Biochemist: The target is a cysteine methyltransferase from Sphingobacteriales, possibly just one domain of it.

Target sequence: MPKESPNLAKDFYTIVYEIVEQIPFGRVTTYGAIANAIGSKKSSRLVGIAMNHSHEIAPNLPAHRVVNRSGILTGQHHFLGEKSMIKLLTDEGLTIENNHVQQFEHIFWDPLNEL

Starting nanobody, numbered sequentially along the chain: QVQLVESGGGLVQAGGSLRLSCAVSGRTSSVEAMGWFRQAPGKEREFVAGIGWSGILTYVADSAKGRFTISRDNAKNSVYLQMDSLKPEDTALYYCAAIVRGRTGKITDPSTYAYWGQGTQVTVSS

Structural biologist: Every structure and outcome here is computed, with each effect judged by a prediction model's interface score and nothing measured in a lab.

Biochemist: The first mutant is G105L, in the binder's CDR3. The glycine only grazes the target's F25, D91 and E92. What does leucine do?

Structural biologist: Predicted affinity is far lower, and the model cannot place the binder reliably. Glycine fits tight spaces and allows unusual backbone angles, so leucine may crowd the target or distort the loop.

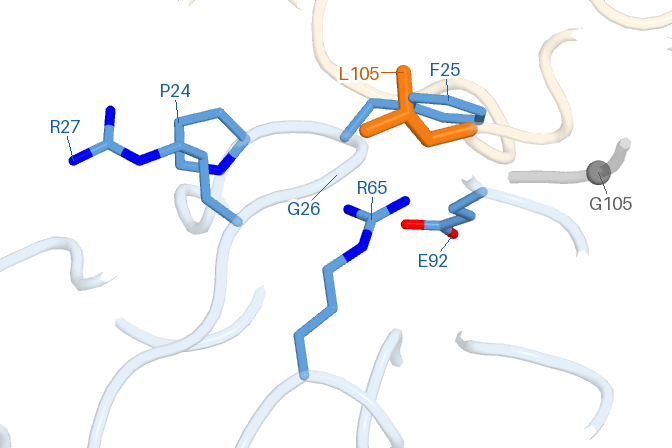
G105L overlaid on the earlier design's pose near target F25, R65 and E92, with the old side chain gray, the new one orange and target residues blue. Each close-up shows one of several predicted models, with close polar atoms joined by dashes; a bond that most other predictions lack is treated as absent in the text.

Biochemist: And G105K, putting lysine beside those same three target residues?

Structural biologist: It comes out far behind in the prediction, again without a dependable pose. A positive charge might seem suited to the target's acidic D91 and E92, but the obstacle is probably space or loop shape.

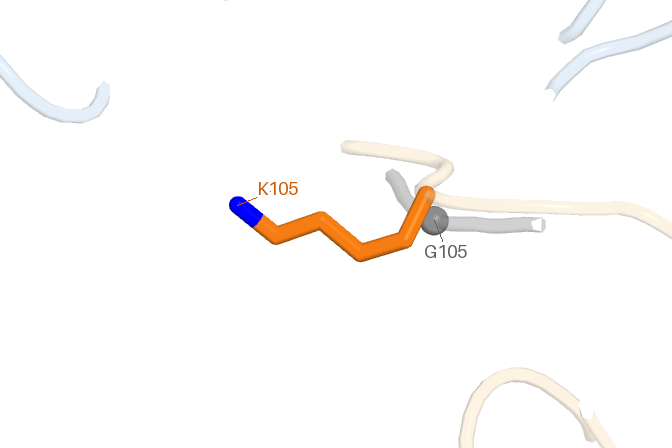
G105K overlaid on the earlier design's pose, with no target residue near enough to draw.

Biochemist: Next, Y59D with T112A. The binder's Y59, in CDR2, rests against target G93 and hydrogen-bonds to its backbone, while T112, in CDR3, contacts target F25.

Structural biologist: This is a much poorer predicted binder, with no trustworthy placement. Both changes shorten a contacting side chain, and aspartate brings negative charge toward an acidic stretch of the target. Either change could be responsible.

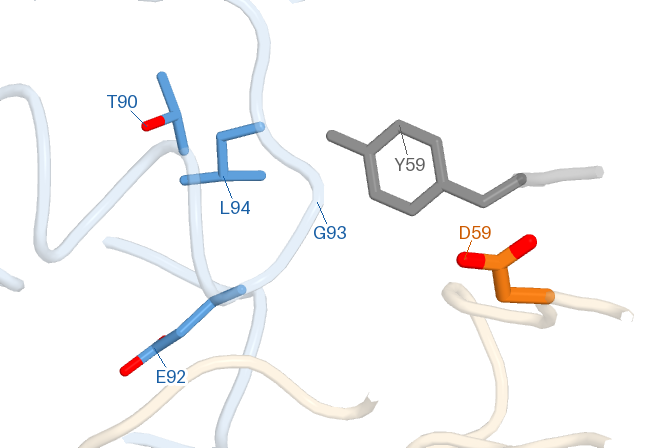
Y59D with target T90, E92, G93 and L94.

Biochemist: What about V31I in CDR1 together with G52L in CDR2? Neither original residue has a steady contact with the target.

Structural biologist: Predicted affinity is higher, and this becomes the best design so far. I31 still makes no steady contact, but L52 lies against target F25 and G26. The binder's I56 also gains contact with target R27 and a backbone hydrogen bond to target H106. Leucine plausibly fills a gap beside the phenylalanine, though the two changes are not tested separately.

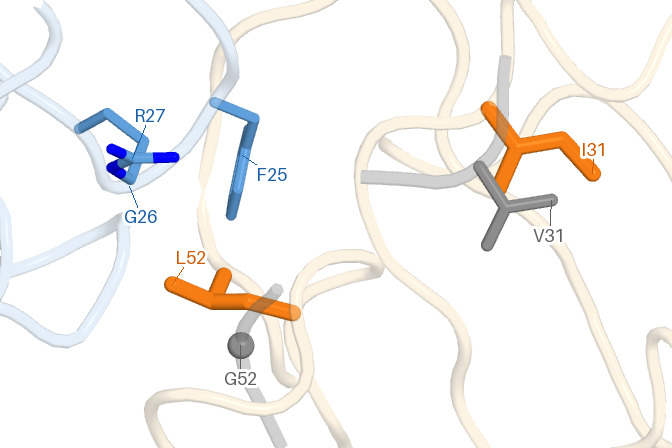
G52L and V31I with target F25, G26 and R27.

Biochemist: On that background, take L52Q with G105L. The leucine touches target F25 and G26, and the glycine skims target F25, D91 and E92.

Structural biologist: The mutant is far inferior by the score, and its pose is uncertain. G105L alone causes a similarly large drop in the starting design, so we learn little about glutamine at 52.

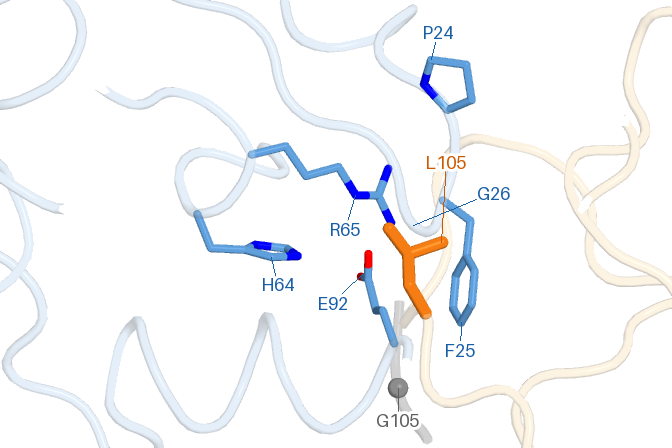
G105L overlaid on the earlier design's pose, with target residues including F25, H64, R65 and E92.

Biochemist: Now A33T with Y59N. The binder's A33, in CDR1, just brushes target F25, and Y59 sits against target G93.

Structural biologist: It falls far behind in the prediction, with no reliable binding geometry. Branched threonine might crowd F25, or asparagine might miss the broad surface that tyrosine lays over the glycine. Both mutants replacing Y59 fare badly, but each carries a second change.

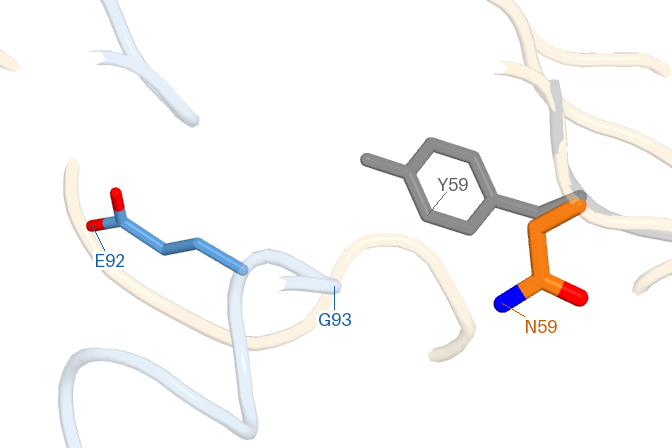
Y59N overlaid on the earlier design's pose, with target E92 and G93.

Biochemist: E32D shortens a CDR1 side chain by one carbon. The glutamate contacts target P24 and F25 and hydrogen-bonds to the F25 backbone.

Structural biologist: That gives a much better predicted binder, now the best design so far. D32 keeps all those contacts. Elsewhere, the binder's R101 gains a hydrogen bond to the backbone of target Q22 and contact with target P24, while I56 loses its recently gained contacts. The shorter, less flexible aspartate may make the same bond while seating the binder better, but the contacts alone hardly explain so large a gain.

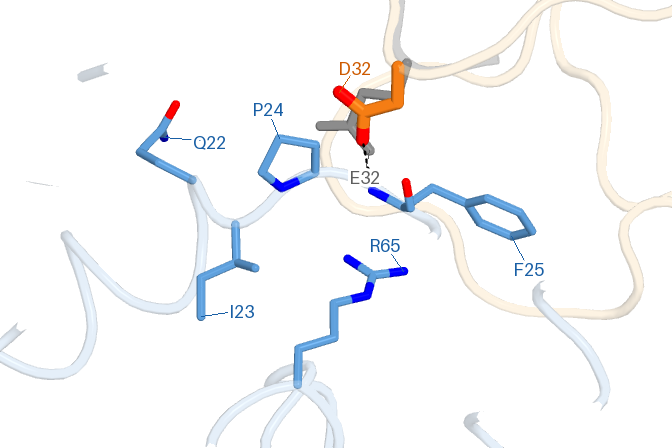
E32D with target Q22, I23, P24, F25 and R65.

Biochemist: Then I107V, in the binder's CDR3. The isoleucine leans on target F25 and forms a backbone-to-backbone hydrogen bond with target D91.

Structural biologist: Predicted affinity is about the same, so isoleucine stays. Valine keeps both interactions and also touches target E92. The backbone bond needs no particular side chain, and the missing carbon seems to matter little.

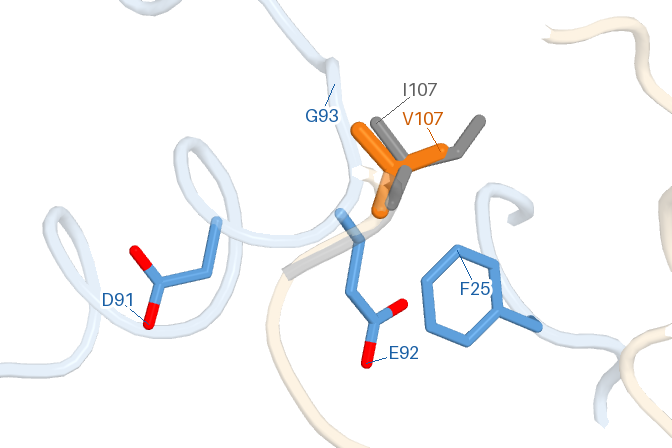
I107V with target F25, D91, E92 and G93.

Biochemist: Suppose D32E is paired with R101N. The binder's D32 contacts target P24 and F25 and bonds to the F25 backbone. R101, in CDR3, touches target Q22 and P24 and bonds to the Q22 backbone.

Structural biologist: The pair is inferior by the score. E32 keeps the hydrogen bond and the P24 contact but packs less against F25. N101 trades arginine's contacts for a hydrogen bond to the backbone of target E21. Undoing E32D could account for the loss, so asparagine's share is unclear.

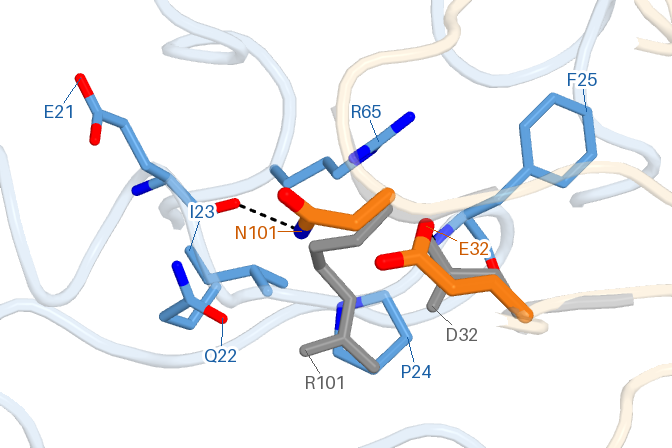
D32E and R101N with target residues including E21, Q22, P24 and F25.

Biochemist: How does G105Y fare, with an aromatic ring replacing the binder glycine that lightly touches target F25, D91 and E92?

Structural biologist: Predicted affinity is much lower, and no convincing pose emerges. One might imagine tyrosine stacking on F25, but aliphatic, charged and aromatic replacements have now all done badly, which suggests a need for glycine's size or flexibility.

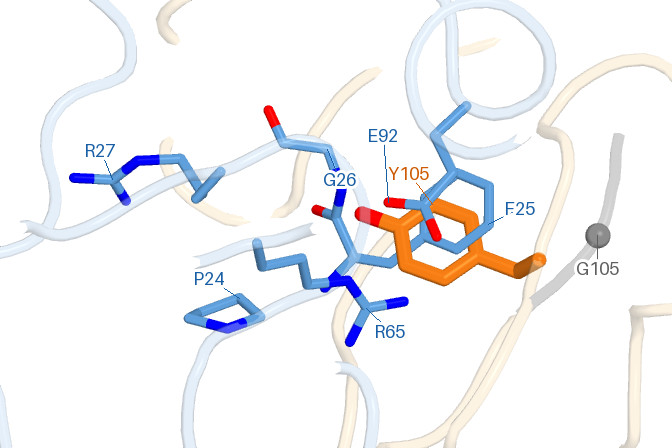
G105Y overlaid on the earlier design's pose, with target residues including F25, R27, R65 and E92.

Biochemist: Next door in CDR3 is K106R. The lysine lies against target D91 and close to the like charge of target K87.

Structural biologist: It comes out level in the prediction and is not kept. Arginine still contacts D91 but now sits near target K83. It appears to exchange one unfavorable positive neighbor for another.

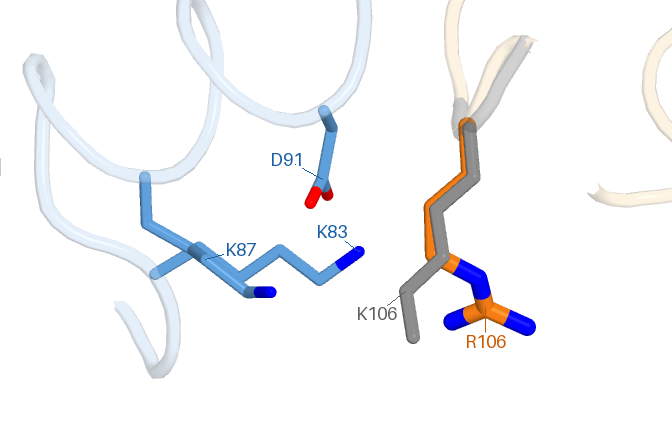
K106R with target K83, K87 and D91.

Biochemist: What about R101W alone? That binder arginine contacts target Q22 and P24 and hydrogen-bonds to the Q22 backbone.

Structural biologist: The mutant is a poorer predicted binder. Tryptophan rests against target E21 and loses arginine's interactions. This polar edge of the site seems to suit a long, flexible hydrogen-bond donor that can reach Q22, which neither tryptophan nor asparagine does.

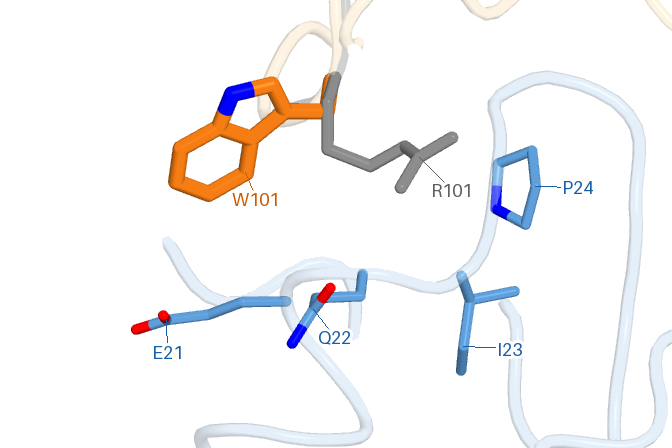
R101W with target E21, Q22, I23 and P24.

Biochemist: Now R103M with K106R, both in CDR3. The binder's R103 hydrogen-bonds through its backbone to target R65, and K106 contacts target D91 near K87.

Structural biologist: The score is essentially unchanged, and neither change is carried forward. M103 keeps the backbone bond, while R106 touches D91 with both target K83 and K87 nearby. Since K106R alone is also neutral, the arginine side chain at 103 looks dispensable.

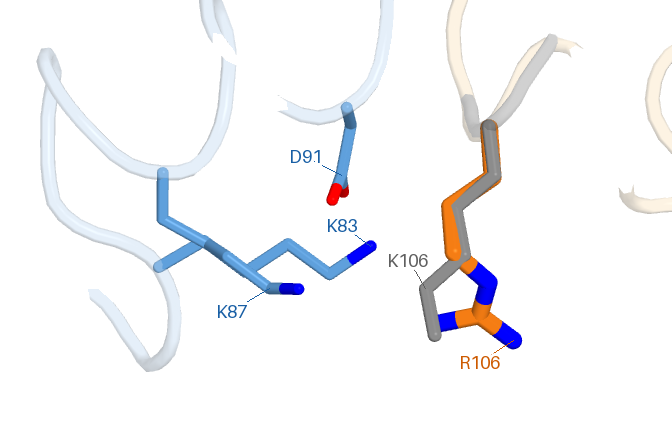
K106R with target K83, K87 and D91.

Biochemist: Back in CDR2, consider L57K. The leucine makes a hydrophobic contact with the target's I107.

Structural biologist: It comes out ahead in the prediction and becomes the best design so far. K57 only skims target G93, Q103 and I107. However, the binder's L52 and I56 gain contact with target R27, and I56 recovers its backbone hydrogen bond to target H106, while R101 loses contact with target P24. The benefit may be indirect, with lysine letting the rest of CDR2 settle closer.

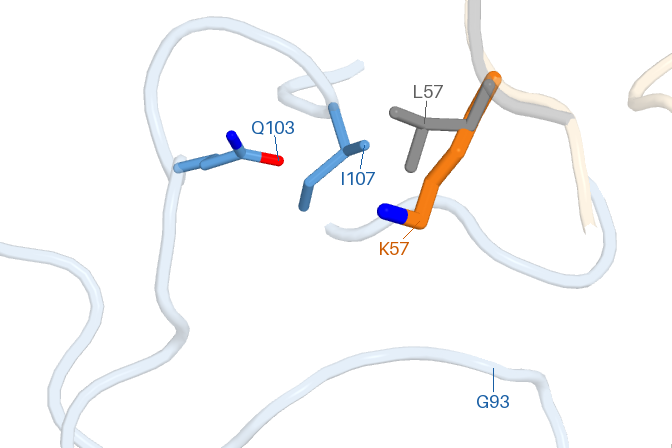
L57K with target G93, Q103 and I107.

Biochemist: From there, I107G removes the binder side chain lying on target F25, at the residue whose backbone bonds to target D91.

Structural biologist: Predicted affinity hardly moves, and isoleucine is retained. Glycine loses the F25 contact but keeps the hydrogen bond. Together with the valine result, this suggests that the backbone matters more than the side chain here.

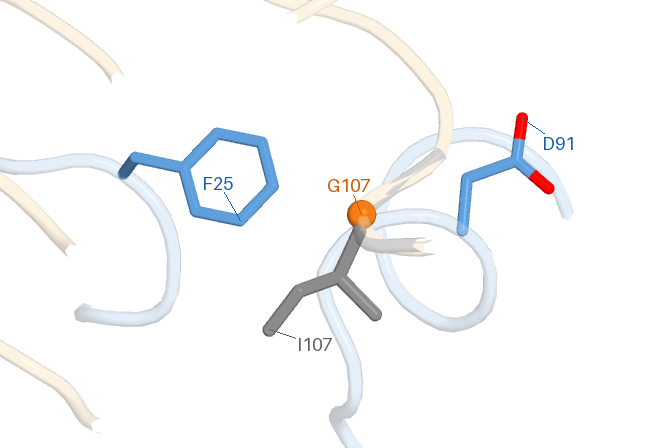
I107G with target F25 and D91.

Biochemist: And G105A? It adds just a methyl group where the binder's glycine grazes target F25, D91 and E92.

Structural biologist: It is far inferior by the score. Alanine makes the same faint contacts, so they do not explain the drop. With even a methyl group so costly, I infer that the loop needs a backbone shape or a very close fit that only glycine allows.

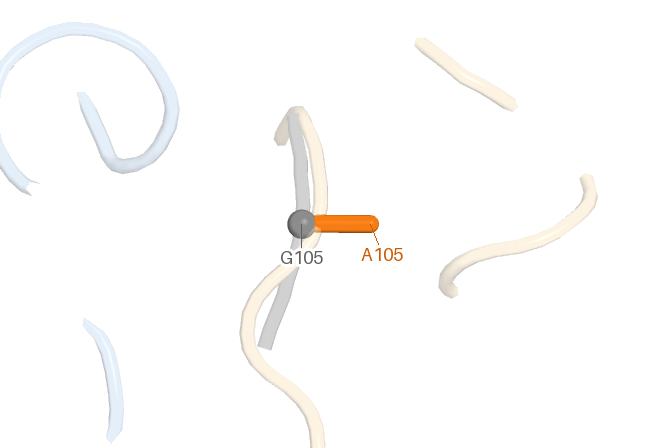
G105A, with no target residue near enough to draw.

Biochemist: Which design is best overall?

Structural biologist: The one carrying V31I, E32D, G52L and L57K. Its predicted affinity is far higher than the starting design's, and its interface is modelled with confidence.

Final sequence: QVQLVESGGGLVQAGGSLRLSCAVSGRTSSIDAMGWFRQAPGKEREFVAGILWSGIKTYVADSAKGRFTISRDNAKNSVYLQMDSLKPEDTALYYCAAIVRGRTGKITDPSTYAYWGQGTQVTVSS

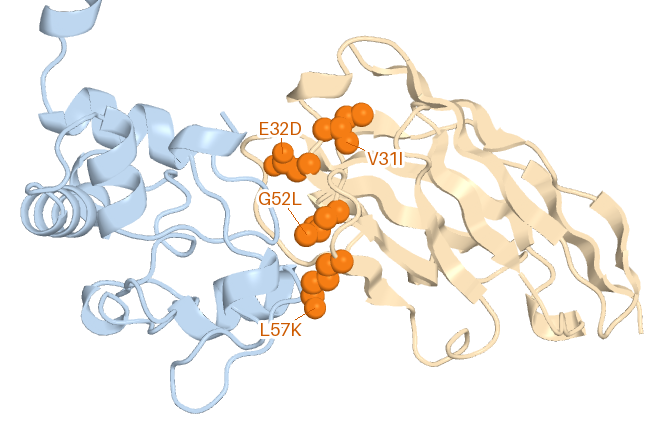
The whole final complex, with the target pale blue, the binder pale orange and side chains that differ from the start as orange spheres.

Biochemist: So what does this target want from a binder?

Structural biologist: The predictions favor an interface centered on the target's F25, surrounded by the binder's D32, I99, I107 and T112. At binder position 32 they prefer aspartate to glutamate for bonding to the F25 backbone. At 101 they favor arginine, reaching target Q22.

In CDR2, the favored arrangement has hydrophobic L52 against target G26 and R27, I56 against target R27, H106 and I107, and the Y59 ring over target G93. The evidence for L52 and Y59 comes from paired changes, and I56 is never varied. Lysine is preferred to leucine at 57, despite making little contact itself.

In CDR3, binder positions 103 and 107 form backbone hydrogen bonds to target R65 and D91, and they tolerate the side chains tried. T104 touches target H64, and either lysine or arginine serves at 106, beside target D91.

Above all, the predictions favor keeping glycine at binder position 105, where every replacement tried, even alanine, brings a large loss. They also argue against tryptophan at 101 and, less certainly, against swapping Y59 for a small polar residue.